# Reshaping a helical minibinder against a Talaromyces Cyanovirin-N domain-containing protein

Our starting design was a 92-residue helical minibinder, resting its first and third helices against a Cyanovirin-N domain-containing protein from Talaromyces. Nobody made or tested these binders, so every structure and binding effect here is a computed prediction.

Target sequence: MQFSALLAAAATLLATASAGGFSKSCTSCRLGSSNTLYGCLCTNDAGKEIYNIVDLNKCMVNVNGQLIARANGDFGPSCTADGQNDQYTPCWTCGNGSGTDQSCPTLDDFLSNQNGALVCDV

Starting design: QQQQQQQQALEQFNLGSQFLKEELSPEMIKKFAKMSIEDLEKKFEQLLQIYLRMVELVKEMKPKDAKKKLKELKKFMIILTKMFKMVLKKKQ

In silico complex, binder last:
Amino acid sequence: MQFSALLAAAATLLATASAGGFSKSCTSCRLGSSNTLYGCLCTNDAGKEIYNIVDLNKCMVNVNGQLIARANGDFGPSCTADGQNDQYTPCWTCGNGSGTDQSCPTLDDFLSNQNGALVCDV
Amino acid sequence: QQQQQQQQALEQFNLGSQFLKEELSPEMIKKFAKMSIEDLEKKFEQLLQIYLRMVELVKEMKPKDAKKKLKELKKFMIILTKMFKMVLKKKQ
């Protein structure tokens, strides 16, 4: 019983700590003019703010005009930056085969801050 | 482990360099004159933070890489200095 409870608690904490959540410790987030580089000031484990940039092509794919989290999806060539809902939810206009759709992915679902580095959790 | 840290520093530097090249392209510089002073100041502060981070990253690189990347940093500093002077002029 004691070992089982400890293992279950450890597994639960690891699962919750690995899912997204960069918005809790990153600020001043902005897309670059190429539409795929995304930079933020992120607090590392030592409490220092580190400016970090992630290439979102490593994090998302365009599936018929909708941006979905996927490793190395290379969405940039088929999308153009199109404003934002907030600094953590940028928007793109993406091709869908016959036209375009707007997609505003919640980056917080799959981007995490790992000791000041932005990491795709895909 | 030291080689992996040096490679990570180079990779982050190159992302920063790409970001600065895009934001400081001749096309983007033409737009600076039409920007509000508030927007231009915020953009300058962001680009300066990226530049300063890149300076820190050079210290973690192999010497041969650092020497080459210092040349890139000198180019960016020249452009950023011109941008700062534009900010000061708009405040007059």

The binder's first helix laid Leu15, Gln18 and Phe19 over the target's strand residues Leu37 and Ile53, while its Glu22 and Glu23 hydrogen-bonded to a target loop at Ser33 and Ser34. The third helix faced the target's Arg30, Ile50 and Tyr51. Each trial made substitutions in the binder's best version so far, the baseline.

## Trial 1: Glu22Phe and Gln46Asp

The binder's Glu22 hydrogen-bonded to the target's Ser33 and Ser34, and its Gln46 to the target's Arg30 and Tyr51. With phenylalanine and aspartate in their places, predicted affinity fell sharply. No reliable binding arrangement emerged. Phenylalanine's ring cannot reproduce glutamate's hydrogen bonds, and aspartate may have been too short, but either could have been responsible.

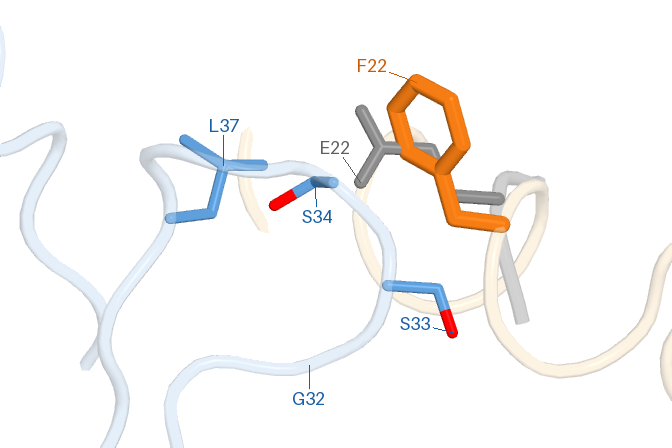
Glu22Phe beside the target's Gly32, Ser33, Ser34 and Leu37, with the old side chain gray, the new one orange and target residues blue. Dashes in these pictures mark polar contacts in a single prediction; the text counts only contacts that most of the models share.

## Trial 2: Leu15Phe and Arg53Ala

Here the binder's Leu15 lay against the target's Ile53, and its Arg53 against the target's Ile50 and Tyr51. Substituting both brought a steep fall in predicted affinity and left the docking uncertain. Added bulk on one helix, or lost reach on the other, might explain it.

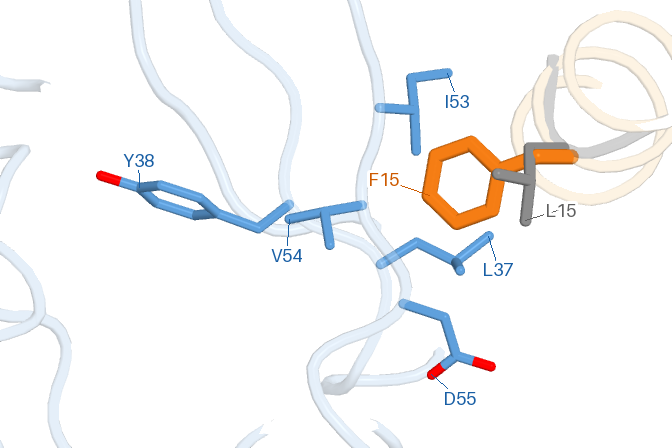
Leu15Phe, overlaid on the earlier pose, near the target's Leu37, Ile53 and Asp55.

## Trial 3: Gln49Ile

On the binder's third helix, Gln49 only grazed the target's Leu41 and Tyr51. Predicted affinity rose with isoleucine, and this became the baseline. Ile49 settled against Tyr51, while the binder's Gln46 lost contact with that tyrosine. Covering an aromatic ring with a nonpolar side chain was probably worth more than the contacts surrendered.

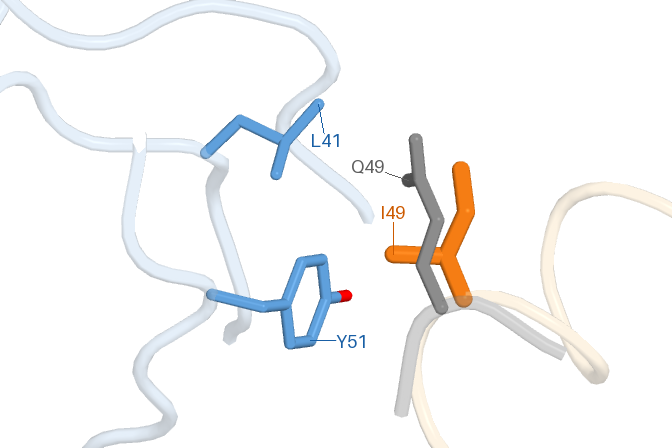
Gln49Ile with the target's Leu41 and Tyr51.

## Trial 4: Gly16Thr

The binder's Gly16, on the first helix, scarcely reached the target's Ile53. Threonine left predicted affinity about level, so glycine stayed. Thr16 did pack against Ile53, but its poor suitability for helices may have offset the extra contact.

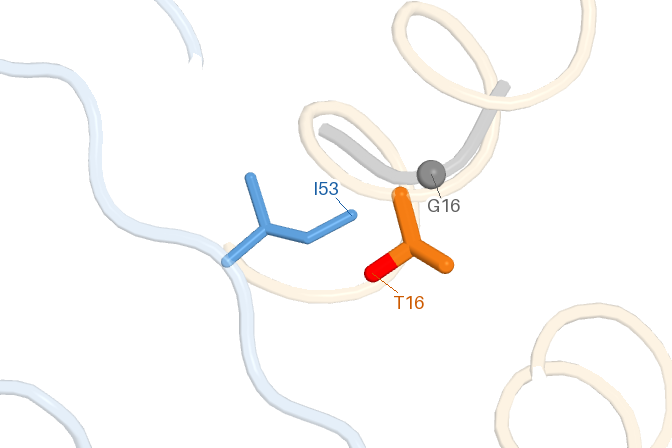
Gly16Thr next to the target's Ile53.

## Trial 5: Phe19Val

The binder's Phe19 spanned the target's Leu31, Gly32, Leu37 and Ile53. When it became valine, predicted affinity fell a long way. The binder docked differently, with Val19 against the target's Arg30. Valine was presumably too small to cover the hydrophobic patch beneath the ring.

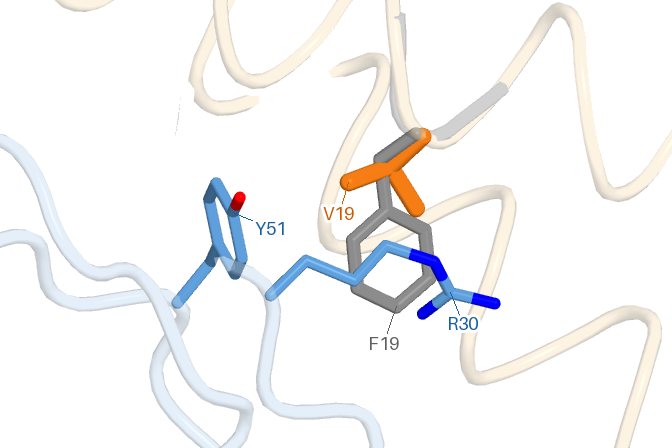
Phe19Val near the target's Arg30 and Tyr51, with the old binder superimposed on the new pose.

## Trial 6: Leu15Phe

Now the binder's Leu15, lying on the target's Ile53, became phenylalanine on its own. Predicted affinity fell heavily, and no convincing complex formed. This spot seemed to suit a branched aliphatic chain better than a broad, rigid ring. The substitution could therefore account for trial 2, leaving the effect of Arg53Ala unknown.

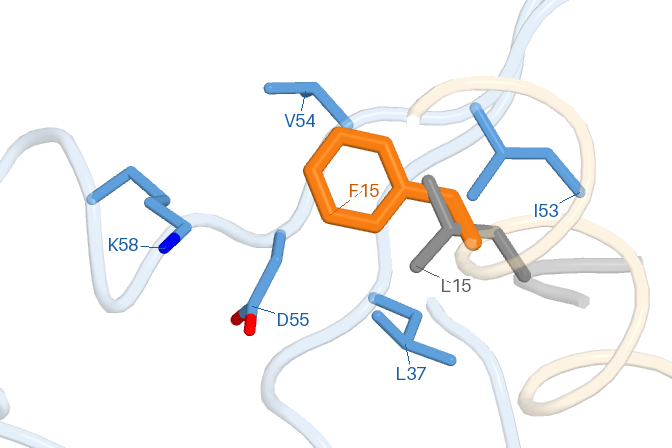
Leu15Phe among the target's Leu37, Ile53, Val54, Asp55 and Lys58.

## Trial 7: Phe19Tyr and Glu22Lys

This pair added a hydroxyl to the binder's Phe19, over the target's Leu37 and Ile53, and reversed the charge of its Glu22, which bonded to the target's Ser34. Predicted affinity fell. The binder shifted, and neither new residue held a steady contact. The hydroxyl may have disliked the nonpolar patch, or lysine may have failed as a partner for the loop, since its side chain cannot accept hydrogen bonds.

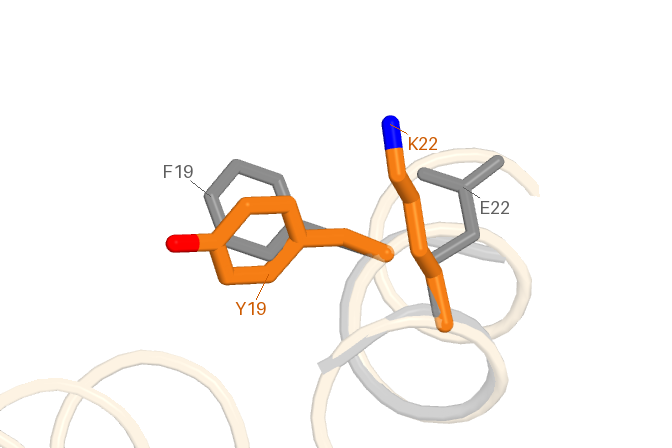
Phe19Tyr and Glu22Lys, with the old binder superimposed on the new pose and no target residue close enough to draw.

## Trial 8: Glu23Leu and Arg53Glu

The binder's Glu23 hydrogen-bonded to the backbone of the target's Ser33. Its Arg53 lay along the target's Ile50 and Tyr51, bonding to the tyrosine's backbone. The pair of substitutions produced a large fall in predicted affinity, with no dependable pose. Both plausibly removed a bond to the target backbone, though their shares could not be separated.

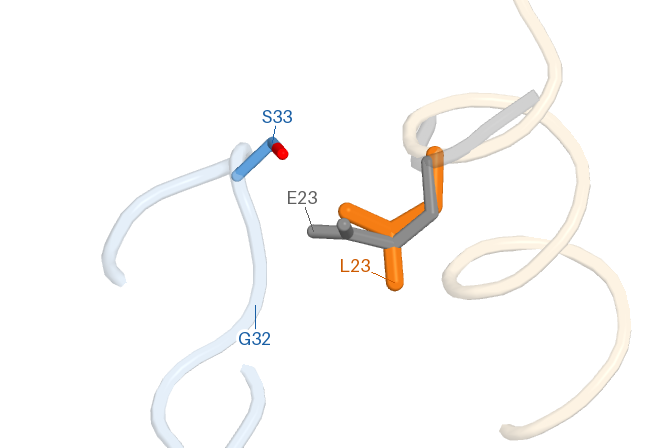
Glu23Leu, overlaid on the earlier pose, beside the target's Gly32 and Ser33.

## Trial 9: Gly16Phe and Glu22Asp

The binder's Gly16, just brushing the target's Ile53, gained a ring, while its Glu22, bonded to the target's Ser34, was shortened by one carbon. Predicted affinity fell far below the baseline, and the binder found no clear placement. Crowding by the ring was one possible cause, and the shorter acid another.

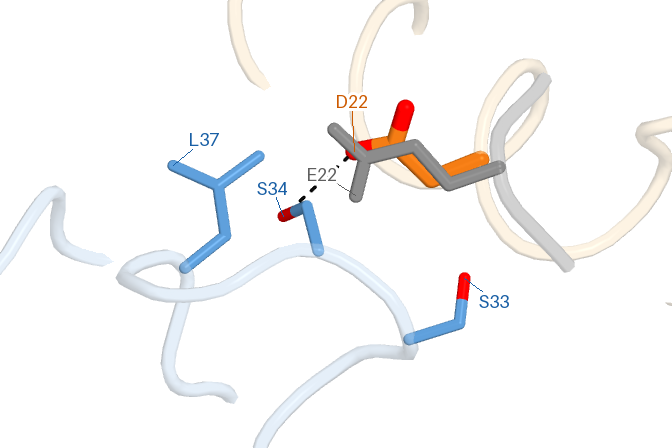
Glu22Asp beside the target's Ser33, Ser34 and Leu37.

## Trial 10: Asn14Lys and Glu22Asp

The same shortening of the binder's Glu22, opposite the target's Ser34, now came with lysine replacing Asn14, which had no steady target contact. Predicted affinity rose, and both substitutions were carried forward.

Asp22 kept a hydrogen bond to Ser34, and its backbone bonded to the target's Ser33. Lys14 stayed clear of the target but may have favored the helix more than asparagine did. Neither earned sole credit, although aspartate's acceptability here pointed to Phe16 as the likelier problem in trial 9.

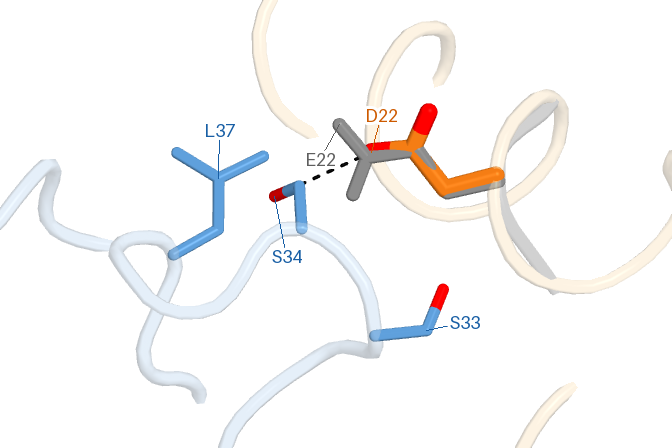
Glu22Asp with the target's Ser33, Ser34 and Leu37.

## Trial 11: Glu11Asn and Glu23Arg

The binder's Glu11 had no lasting contact, whereas its Glu23 bonded to both the side chain and backbone of the target's Ser33. Replacing the two acids made predicted affinity fall steeply. The binder moved, and neither replacement engaged the target consistently. Losing the acceptor for Ser33 was the more direct explanation, though it was not isolated.

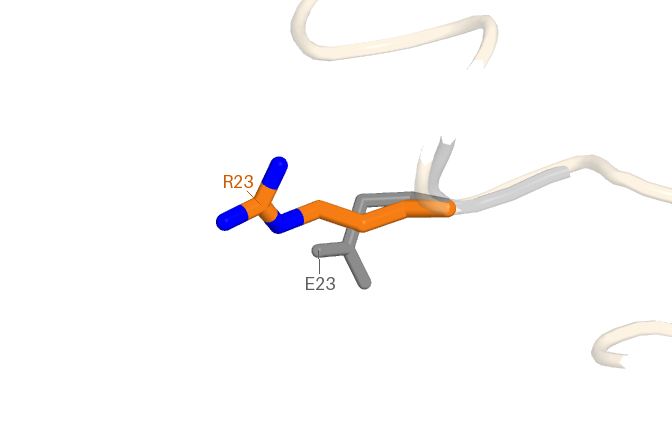
Glu23Arg, with the old binder superimposed on the new pose and no target residue within drawing range.

## Trial 12: Gly16Ala and Asp22Glu

Next, the binder's Gly16, at the edge of the target's Ile53, became alanine, and its Asp22, bonded to the target's Ser34, returned to glutamate. Predicted affinity hardly moved, and the baseline stood. Ala16 still only skimmed Ile53, and Glu22 bonded to Ser34. Either acid apparently suited the loop.

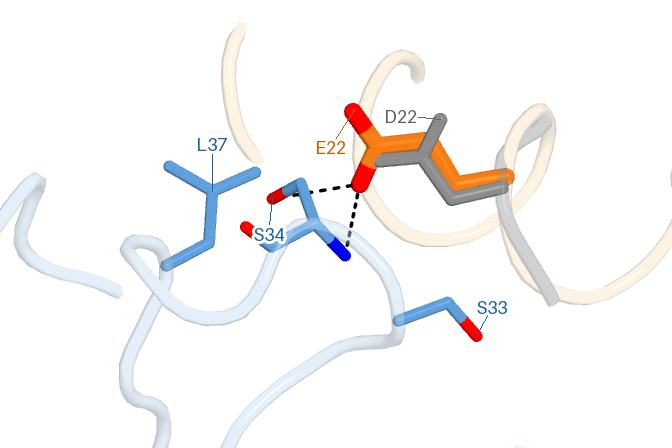
Asp22Glu beside the target's Ser33, Ser34 and Leu37.

## Trial 13: Gly16Ala and Gln46Leu

Alanine again replaced the binder's Gly16 near the target's Ile53, this time with leucine replacing Gln46, which hydrogen-bonded to the target's Arg30. Predicted affinity rose, making this the new baseline.

Leu46 packed against the target's Arg30 and Tyr51, and Ala16 remained marginal. Elsewhere, the binder's Gln12 lost its hydrogen bond to the target's Asn52. Leucine may have extended the nonpolar cover over Tyr51, while alanine may have steadied the first helix; neither was tested alone.

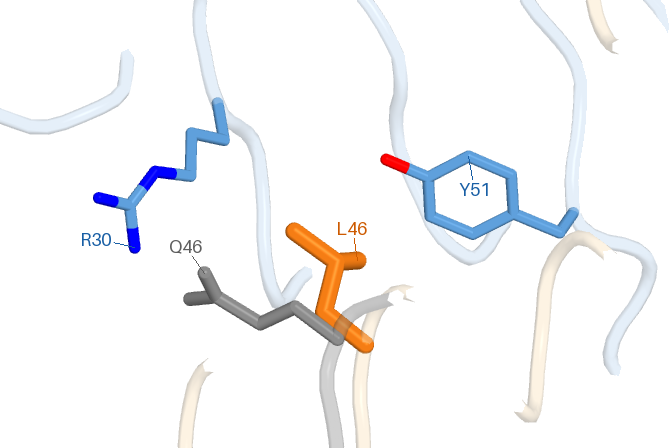
Gln46Leu with the target's Arg30 and Tyr51.

## Trial 14: Ala9Leu

The binder's Ala9 sat early in the first helix without a steady target contact. With leucine, predicted affinity was essentially unchanged, and alanine was retained. The larger side chain likewise found no partner.

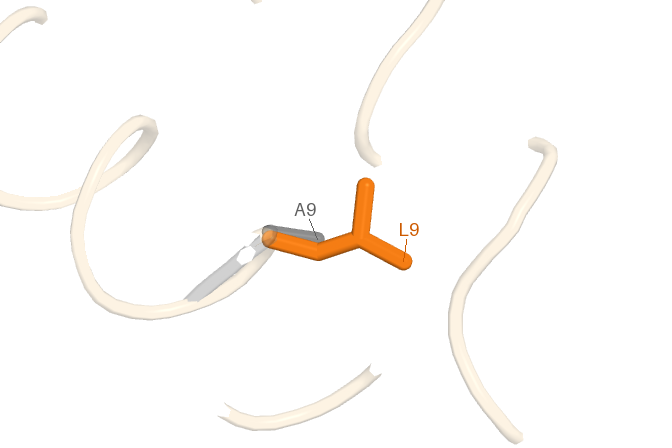
Ala9Leu, with no target residue near enough to draw.

## Trial 15: Gln2Glu and Lys91Ala

The binder's Gln2 and Lys91 lay at opposite ends of its chain, neither engaging the target. Predicted affinity held steady after both substitutions, which were not kept. The new residues also stayed off the interface, probably explaining why the shift in charge mattered little.

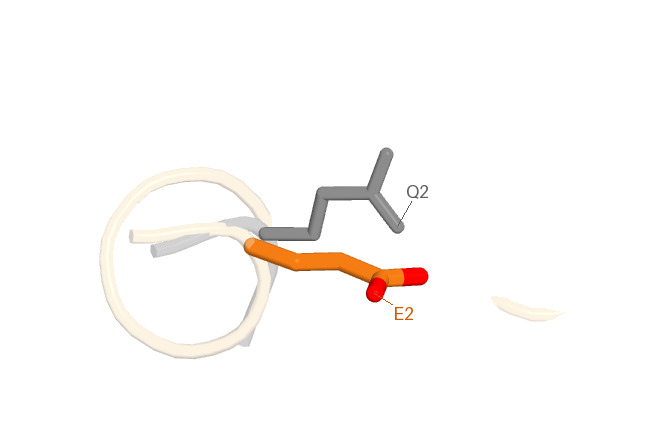
Gln2Glu, with no target residue within drawing range.

## Trial 16: Gln18Lys

The binder's Gln18 leaned on the target's Leu37. Lysine gave about the same predicted affinity, so the baseline remained. Lys18 rested on Leu37 too, suggesting that the carbon stem mattered more than the polar tip.

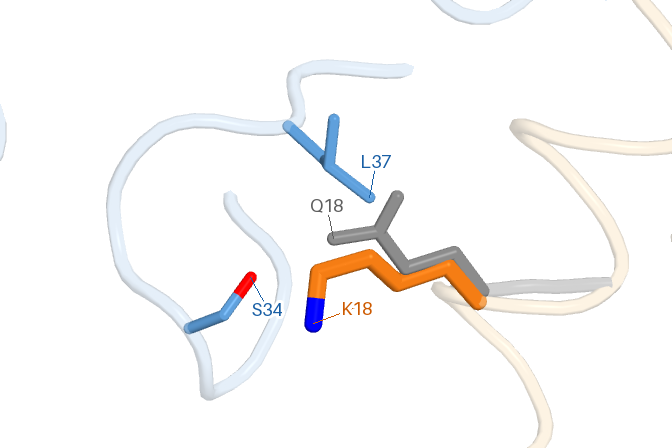
Gln18Lys near the target's Ser34 and Leu37.

## Trial 17: Ala16Leu and Ile50Tyr

The binder's Ala16 made slight contact with the target's Ile53, and its Ile50 packed against the target's Tyr51. Enlarging both caused a major fall in predicted affinity.

Leu16 and Tyr50 both pressed on Ile53, and Tyr50 also met Tyr51. The binder's Gln12 regained its bond to the target's Asn52, but its Leu46 lost Tyr51. Crowding may have disturbed the fit, though the contacts alone did not explain so large a fall.

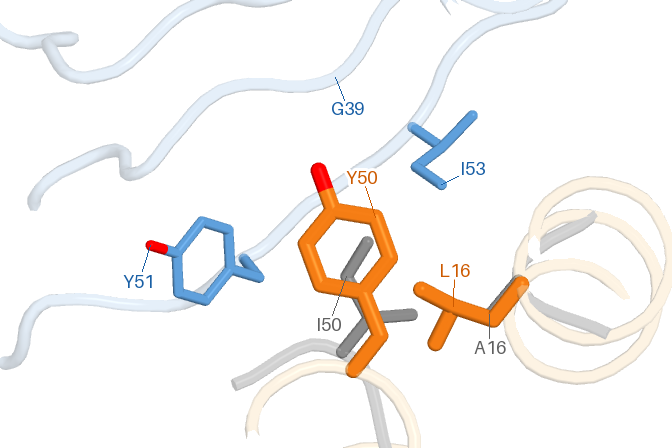
Ala16Leu and Ile50Tyr with the target's Gly39, Tyr51 and Ile53.

## What this target wants from a binder

The best design came from trial 13 and carried Asn14Lys, Gly16Ala, Glu22Asp, Gln46Leu and Gln49Ile. Its predicted affinity had risen far above the starting design's, and its interface was modelled with confidence.

Final design: QQQQQQQQALEQFKLASQFLKDELSPEMIKKFAKMSIEDLEKKFELLLIIYLRMVELVKEMKPKDAKKKLKELKKFMIILTKMFKMVLKKKQ

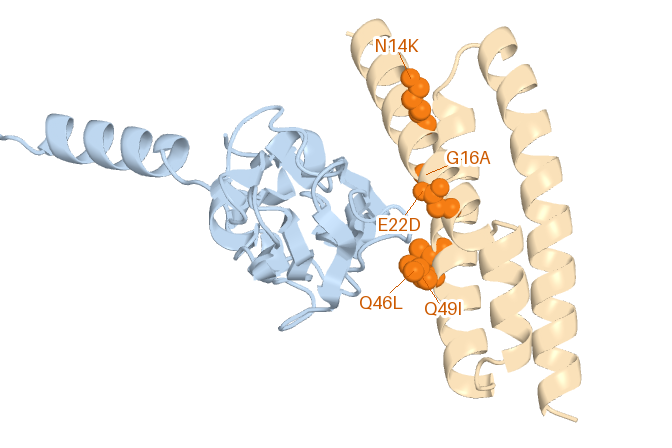
The whole final complex, with the target pale blue, the binder pale orange and side chains differing from the start as orange spheres.

Over the target's Leu37 and Ile53, the predictions favored the binder's Leu15 and Phe19, with a small residue at position 16 and either glutamine or lysine at 18. At the target's Ser33 and Ser34, they favored acidic hydrogen-bond acceptors: aspartate or glutamate at binder position 22, and glutamate at 23.

Around the target's Tyr51, they favored aliphatic cover from the binder's Leu46, Ile49 and Ile50, with its Arg53 bonding to the target backbone. The binder's Gln12, bonded to the backbone of the target's Ile53, was never varied, nor was its Lys43, despite the like charge of the target's nearby Arg30.

The clearest substitutions to avoid were phenylalanine at binder position 15 and valine at 19. On evidence from pairs only, the predictions also discouraged bulk at 16 or 50, tyrosine at 19, and replacing Arg53 or the loop-facing acids with unlike side chains.